Nanobody substitutions against a HigA antidote protein

The target is a HigA-family addiction module antidote protein from Oceanospirillaceae, possibly a single domain of it.

Target sequence: MQILANAPSVGDIIHELYLKPTHLSVEGAAELCGIPLEQFQRILDGSETIGYELSYKLAQGFKTSYTFWLHLAQDHQTESVTHTEPTSQDDSDVSN

Starting nanobody, numbered sequentially along the chain: QVQLVESGGGVVQAGGSLRLSCAASGSTSNILYMAWYRQAPGNVRRLVAAIILSQGLINYEDSVRGRFTISRDNAENTVSLQMNSLKPEDTAIYYCNVLSRRRSSSDKESSWGQGTQVTVSS

Predicted complex (target, then binder):
Amino acid sequence: MQILANAPSVGDIIHELYLKPTHLSVEGAAELCGIPLEQFQRILDGSETIGYELSYKLAQGFKTSYTFWLHLAQDHQTESVTHTEPTSQDDSDVSN
Amino acid sequence: QVQLVESGGGVVQAGGSLRLSCAASGSTSNILYMAWYRQAPGNVRRLVAAIILSQGLINYEDSVRGRFTISRDNAENTVSLQMNSLKPEDTAIYYCNVLSRRRSSSDKESSWGQGTQVTVSS
């Protein structure tokens, strides 16, 4: 059983928000974003790290802001790896 | 099962405003996102706006950014779409969409409303 935060993954969002409702294929989406298909499949299954470059490519293909993808990916990763139990106060909230 | 009830559609002149509402009921404790889509005649369904509930992240399709505002009422599991500066190209059936996670699994369930017509006359 995987105990992760309630945040959906980048792959979940791509699949459920952008592919299924619009009948866009995985191959078509990869082409729209300018991302090689094999790498796009890794984005979908969660094995690809999403940084600035990929966030920009996803934004171009799906016509979104790049920060949407970057924040979605960072929040998911942070919840998976945070072991030191940072409190909101210790994290120095909102300091960029 | 999540049930969705949409309201607020209608006919309006270009430049006008409308507010759509979508109330979710049923098994609503694990909603992951709430979204609005639209489908114009002869076209595929396209995303308009979405809220990712766990993070409060909001996404808009570029053509509506700055004109439409998606908002959520947590107490009622209601999502609204305020549509300002409406254009004839905004004419479409608007659908509410909710993704939820089943309580005891990683399975996800997508629920859709029946749609509400928005018609913008020039």

All structures and binding effects here are computed rather than measured, and may be mistaken.

1. Problem: Do Ile52→Phe and Gln55→Tyr, in the binder's CDR2 loop, make the association less stable? Solution: Yes, it is predicted to become less stable. Phe52 extends the isoleucine's contact with target Pro8 to Ile13 and Phe68, while Tyr55 keeps target Ala7 and Asp75 and adds Pro8. However, binder Tyr33 stops packing against target Glu16, and binder Ala50 leaves target Leu17. The rings may displace their neighbours, and the starting design remains the current lead.

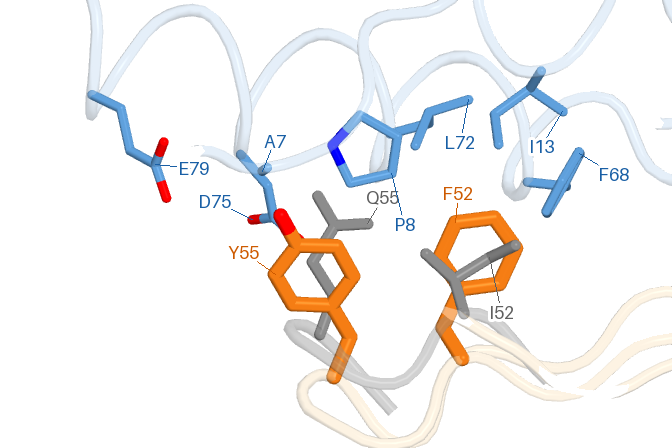
Ile52→Phe and Gln55→Tyr near target Pro8, Phe68 and Asp75, with old side chains gray, new ones orange and target residues blue. Dashes in these pictures mark polar contacts in a single prediction; only those that persist from model to model count as bonds in the text.

2. Problem: Are Ile52→Tyr and, in CDR3, Lys108→Asn likely to hurt the interaction? Solution: Yes, they likely hurt it. Tyr52 touches only target Pro8, as isoleucine did, and binder Tyr33 and Ala50 lose the same contacts as in mutant 1. Asn108 trades a salt bridge to target Asp12 for contact with Glu16. Either substitution could be responsible.

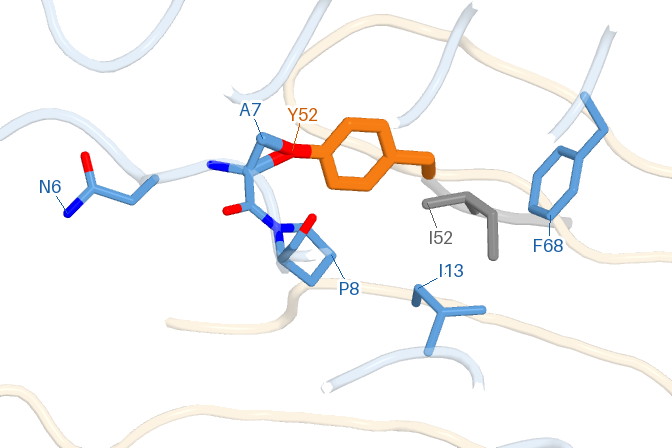
Ile52→Tyr near target Pro8, Ile13 and Phe68.

3. Problem: Ile52→Phe with Leu99→Arg in CDR3: helps, hurts or neutral? Solution: Hurts, by prediction. In the current lead, Ile52 lies against target Pro8 and Leu99 against target Glu16. Arginine could in principle pair with that glutamate, but the mutant cannot be placed reliably on the target, so its contacts offer no explanation.

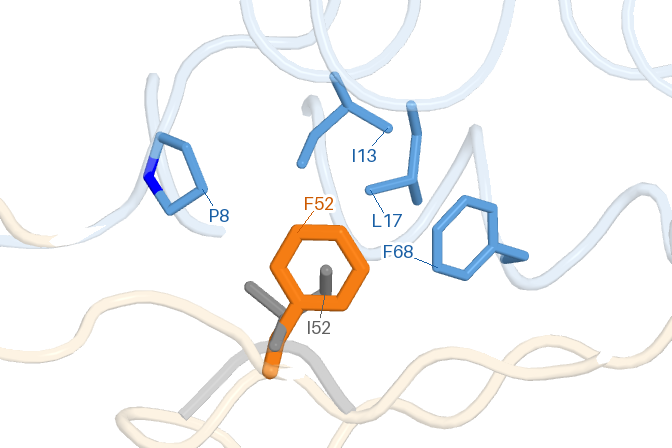
Ile52→Phe, laid onto the earlier design's pose, near target Pro8, Ile13, Leu17 and Phe68.

4. Problem: Any binding penalty from Gln55→His with Arg101→Asn in CDR3? Solution: None is predicted, and no bonus either. His55 keeps the glutamine's contact with target Asp75 but loses Ala7. Asn101, like the arginine, only grazes target Asn6. The current lead stays.

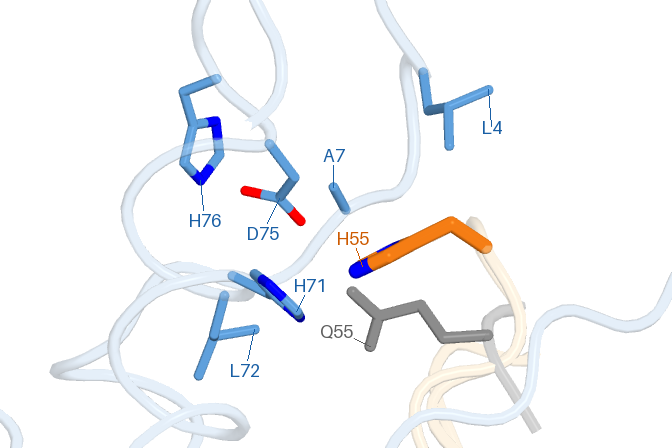
Gln55→His near target Ala7, His71 and Asp75.

5. Problem: Do Ala50→Ile and Ile52→Phe, both in CDR2, destabilize the complex? Solution: Yes, the modelled association is less stable. Ala50 originally meets target Leu17, and Ile52 target Pro8, but the mutant's position is too uncertain to assign contacts. Every mutant with a ring at 52 has fared worse, which suggests limited room, although each carries a second substitution.

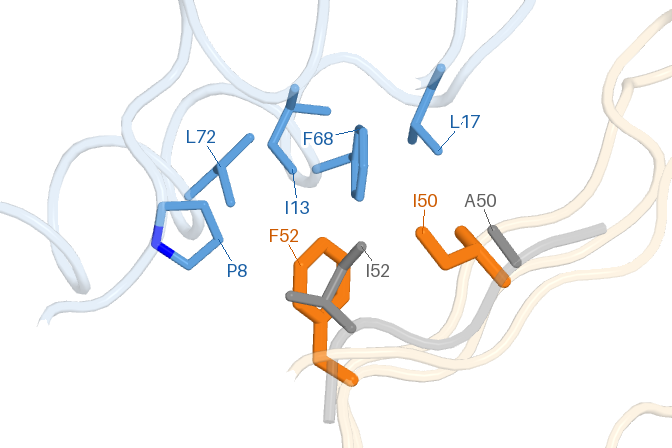
Ala50→Ile and Ile52→Phe near target Pro8, Leu17 and Phe68.

6. Problem: Would you expect Tyr33→Arg, in CDR1, to hurt the interaction? Solution: Yes, it probably does. Tyr33 hydrogen-bonds to the backbone of target Glu16 and packs against Glu16 and Leu17, whereas Arg33 retains only Leu17. Those losses need not be the cause: a long, charged side chain may simply fit poorly beside the nonpolar leucine.

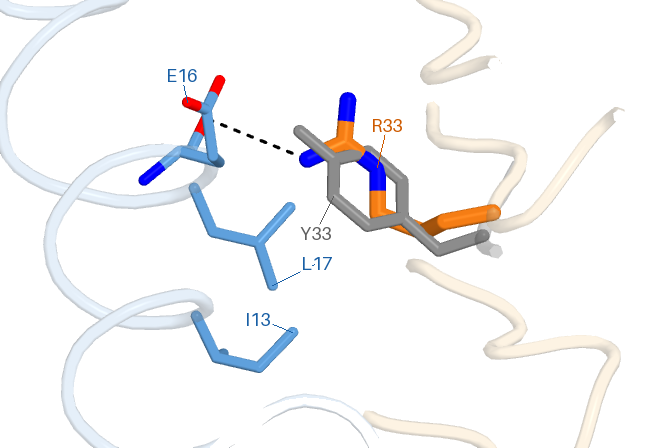
Tyr33→Arg near target Ile13, Glu16 and Leu17.

7. Problem: How would you rate Gly56→Ser, in CDR2? Solution: Neutral, in the prediction. Neither residue makes lasting contact with the target, and the loop apparently tolerates a small side chain. Gly56 stays.

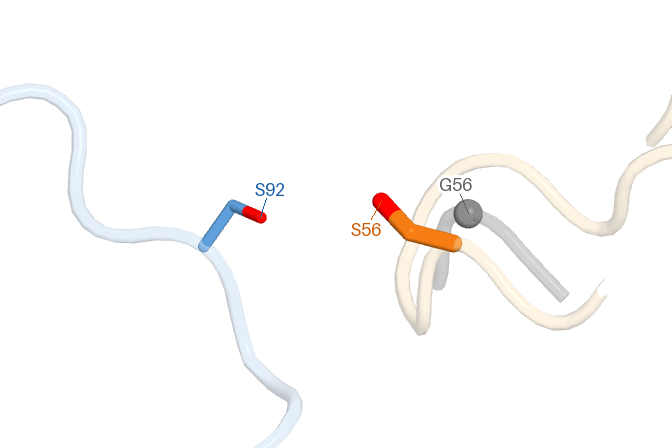
Gly56→Ser near target Ser92.

8. Problem: Does Lys108→Gln carry a binding penalty? Solution: Neither a penalty nor a bonus is predicted. The lysine's salt bridge to target Asp12 disappears, and glutamine merely brushes Asp12 and Glu16. The ion pair seems to contribute little, perhaps because water competes for both charges. The current lead is unchanged.

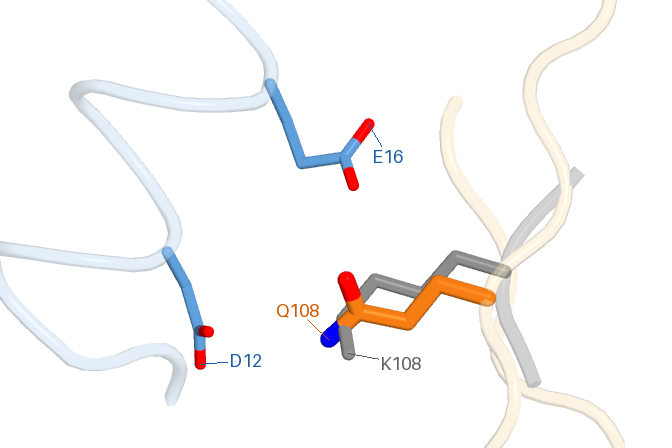
Lys108→Gln near target Asp12 and Glu16.

9. Problem: Does Tyr33→Pro make the association less stable? Solution: No, predicted stability is about the same, and Tyr33 stays for now. Proline touches target Leu17 but gives up the hydrogen bond and packing with Glu16, and binder Ala50 also loses Leu17. Since Arg33 lacks that hydrogen bond too, its poorer result more plausibly reflects length or charge.

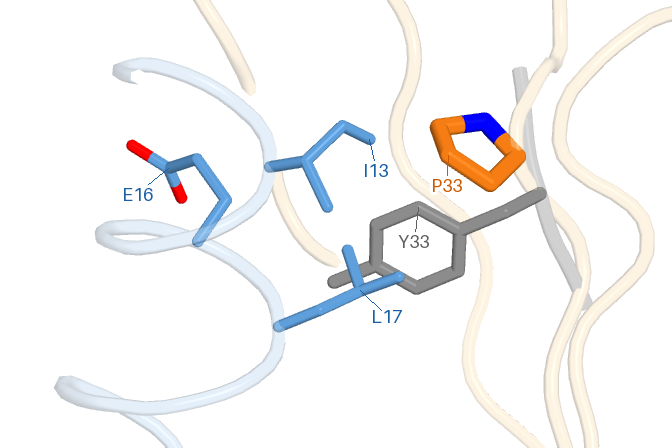
Tyr33→Pro near target Ile13, Glu16 and Leu17.

10. Problem: Is Glu109→Lys, in CDR3, likely to harm the interaction? Solution: No, the interaction probably stays the same. Neither side chain engages the target consistently, which may be why reversing the charge matters so little. The substitution is not kept.

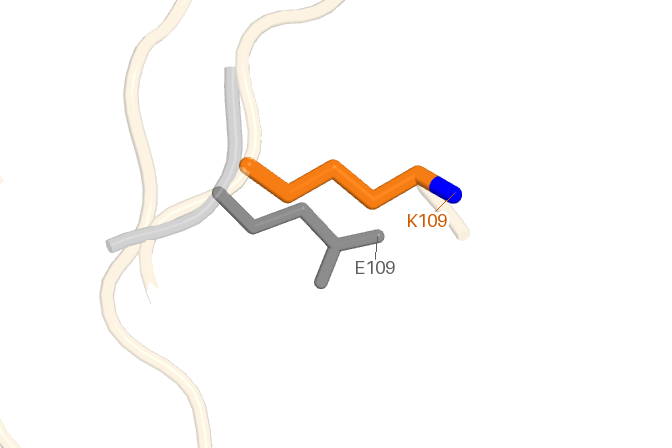
Glu109→Lys, with no target residue close enough to draw.

11. Problem: Gln55→Arg with Lys108→Tyr: helps, hurts or neutral? Solution: Neutral, as modelled. Arg55 exchanges target Ala7 for His71 and forms a salt bridge with Asp75. Tyr108 stays against target Asp12, replacing the lysine's salt bridge with a hydrogen bond. These plausible pairings bring no net gain, so neither is adopted here.

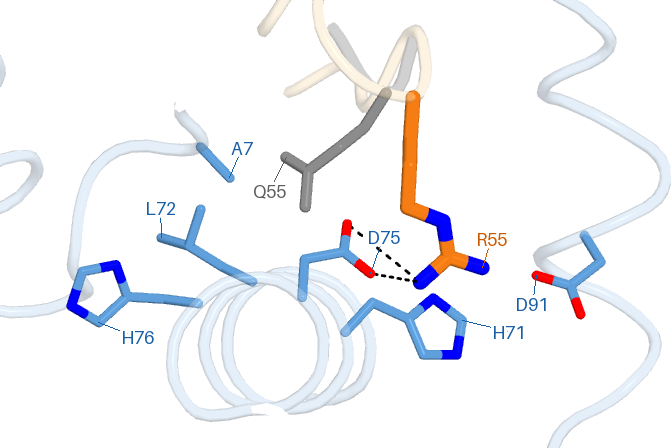
Gln55→Arg near target Ala7, His71 and Asp75.

12. Problem: Any binding penalty from Asp107→Glu with Lys108→Phe, in CDR3? Solution: None; the prediction is a bonus, and this mutant becomes the current lead. Position 107 has no persistent target contact before or after. Phe108 gives up the salt bridge but lies against both target Asp12 and Glu16, possibly covering their nonpolar carbons. That makes it the likelier contributor, though the pair is tested together.

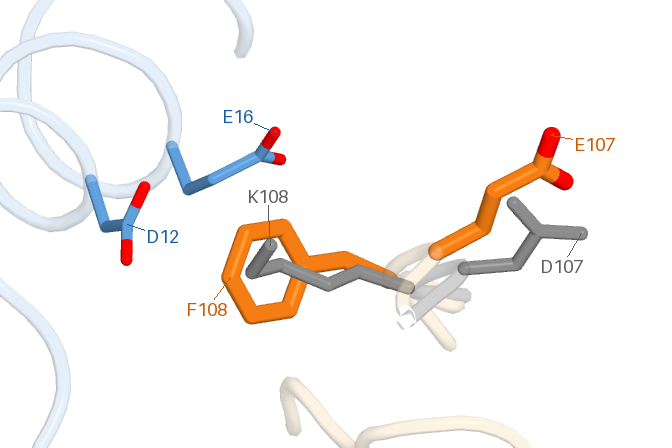
Asp107→Glu and Lys108→Phe near target Asp12 and Glu16.

13. Problem: Does Phe108→Arg destabilize the association? Solution: Yes, it is computed to be less stable. Arginine restores a salt bridge to target Asp12 but loses the contact with Glu16, and binder framework Arg45 loses a hydrogen bond to the backbone of target Pro21. This single substitution suggests that phenylalanine's packing suits the site better than a complementary charge, and Phe108 stays.

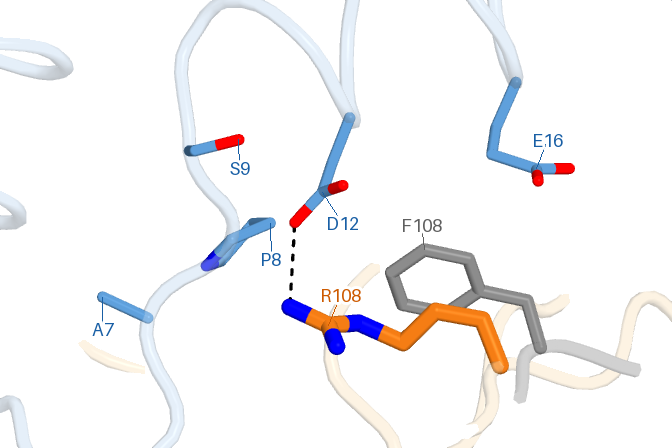
Phe108→Arg near target Asp12 and Glu16.

14. Problem: Should Tyr33→Trp with Arg101→Trp be expected to hurt the interaction? Solution: Yes, the pair likely hurts it. Trp33 adds target Pro8 and Ile13 to Glu16 and Leu17 but loses the backbone hydrogen bond. Trp101 gives up the arginine's faint contact with target Asn6 and Ala7. Crowding at 33 is possible, but the two effects cannot be separated.

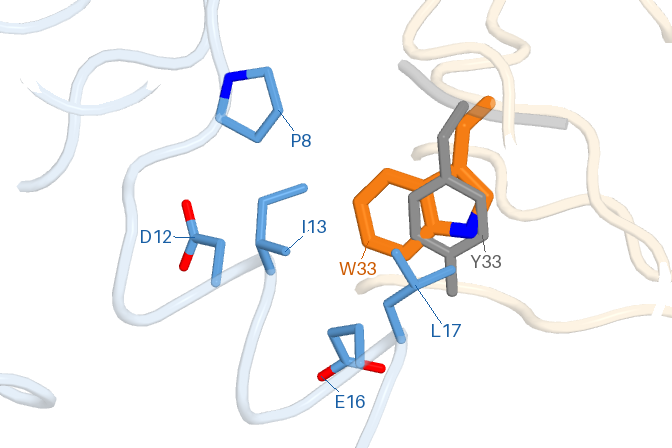
Tyr33→Trp near target Pro8, Ile13, Glu16 and Leu17.

15. Problem: How would you rate Leu32→Val, in CDR1, with Gln55→Arg? Solution: Helps, by prediction, and both enter the current lead. Leu32 only skims target Asn6, whereas Val32 settles against target Pro8, a suitable nonpolar partner. Arg55 adds a salt bridge to the glutamine's contact with target Asp75. Arg55 also appears in the neutral mutant 11, so valine may matter, but neither is tested alone.

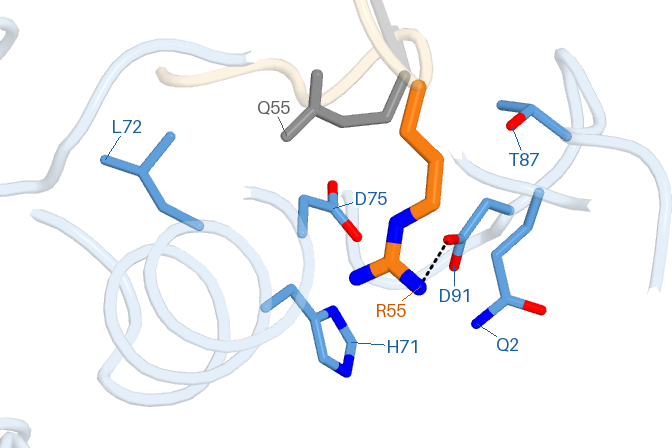
Gln55→Arg near target His71, Leu72 and Asp75.

16. Problem: Is there a binding penalty for Tyr33→Ser? Solution: None; a large bonus is predicted, and Ser33 joins the current lead. Serine loses the tyrosine's hydrogen bond and packing with target Glu16 and hardly reaches Leu17. Binder Tyr37, Leu47 and Ala50 also stop packing against Leu17, but binder Leu99 now meets it, and binder Ile52 gains target Ile13. Removing the ring may let the surfaces settle into a better fit. Small size alone may not suffice, since proline was neutral in an earlier background.

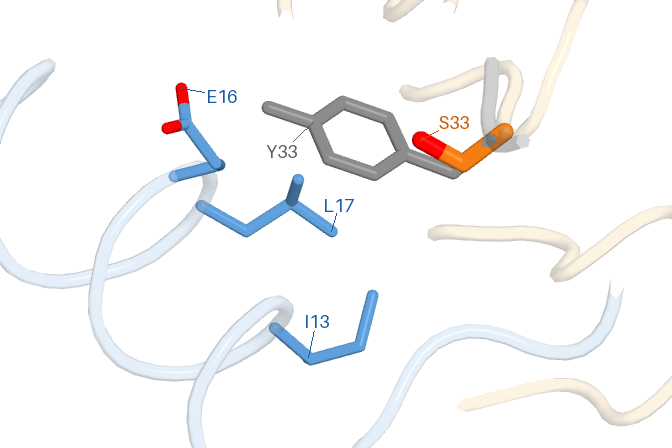
Tyr33→Ser near target Ile13, Glu16 and Leu17.

17. Problem: Does Arg55→Lys make the association less stable? Solution: No, modelled stability is about the same. Both positively charged side chains rest against target Asp75, neither forming a salt bridge in this background. Binder Leu99 loses target Leu17 at no evident cost. Arg55 is retained.

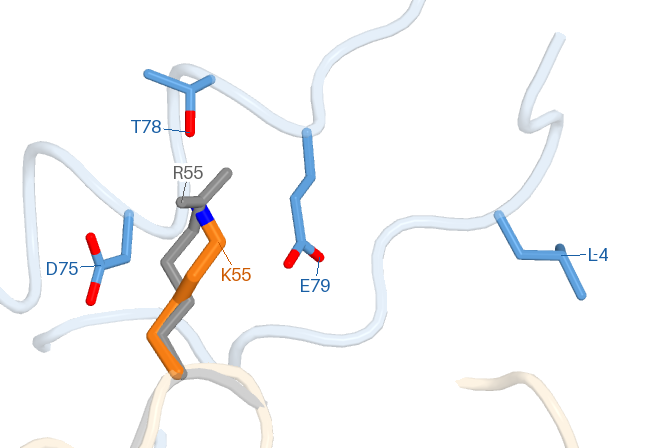
Arg55→Lys near target Asp75 and Glu79.

18. Problem: Are Ile52→Thr and Arg101→Leu likely to hurt the interaction? Solution: Yes, they probably do. Ile52 by now nestles among target Pro8, Ile13, Phe68 and Leu72, while the smaller, more polar threonine holds none of them. Leu101 touches target Asn6 but cannot reproduce the arginine's hydrogen bond to its backbone. Either loss could matter, and neither substitution is kept.

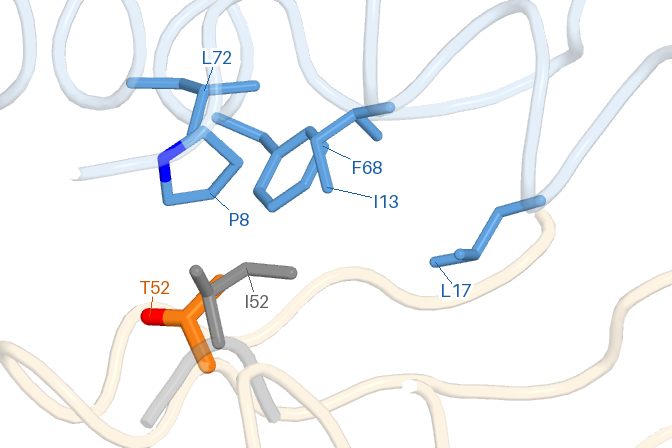
Ile52→Thr near target Pro8, Ile13, Phe68 and Leu72.

The best design overall is mutant 16, which carries Leu32→Val, Tyr33→Ser, Gln55→Arg, Asp107→Glu and Lys108→Phe. It is predicted to bind far better than the starting nanobody, with a confidently modelled interface.

Final sequence: QVQLVESGGGVVQAGGSLRLSCAASGSTSNIVSMAWYRQAPGNVRRLVAAIILSRGLINYEDSVRGRFTISRDNAENTVSLQMNSLKPEDTAIYYCNVLSRRRSSSEFESSWGQGTQVTVSS

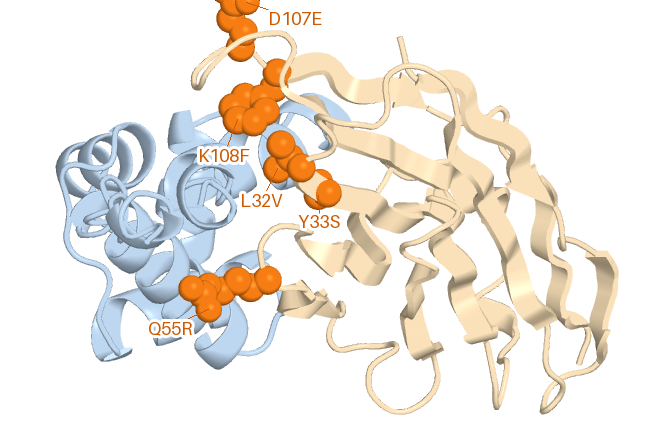
The final complex, with the target pale blue, the binder pale orange and side chains that differ from the start as orange spheres.

The predictions favor a binder that covers the target's nonpolar patch with medium-sized aliphatic side chains: Ile52 against Pro8, Ile13, Phe68 and Leu72, Val32 against Pro8, and Leu99 against Glu16 and Leu17. They also favor a small serine at binder position 33 and phenylalanine at 108, across target Asp12 and Glu16. Binder position 55, beside target Asp75, tolerates several polar or positive residues, and Arg101 hydrogen-bonds to the backbone of target Asn6.

Other modelled contacts are never varied, so their importance is inferred. Binder Leu57 covers target Phe68, His71 and Leu72, and binder Asn59 hydrogen-bonds to target Tyr18. From the framework, Tyr37 and Asp62 hydrogen-bond to the backbones of target Leu17 and Lys63 respectively, Leu47 meets target Tyr18, and Trp112 meets target Pro21.

The predictions disfavor arginine at binder positions 33 and 108. Less certainly, because these changes come in pairs, they disfavor tryptophan at 33 and aromatic rings or threonine at 52. On this target, they reward fit more consistently than added bulk or salt bridges.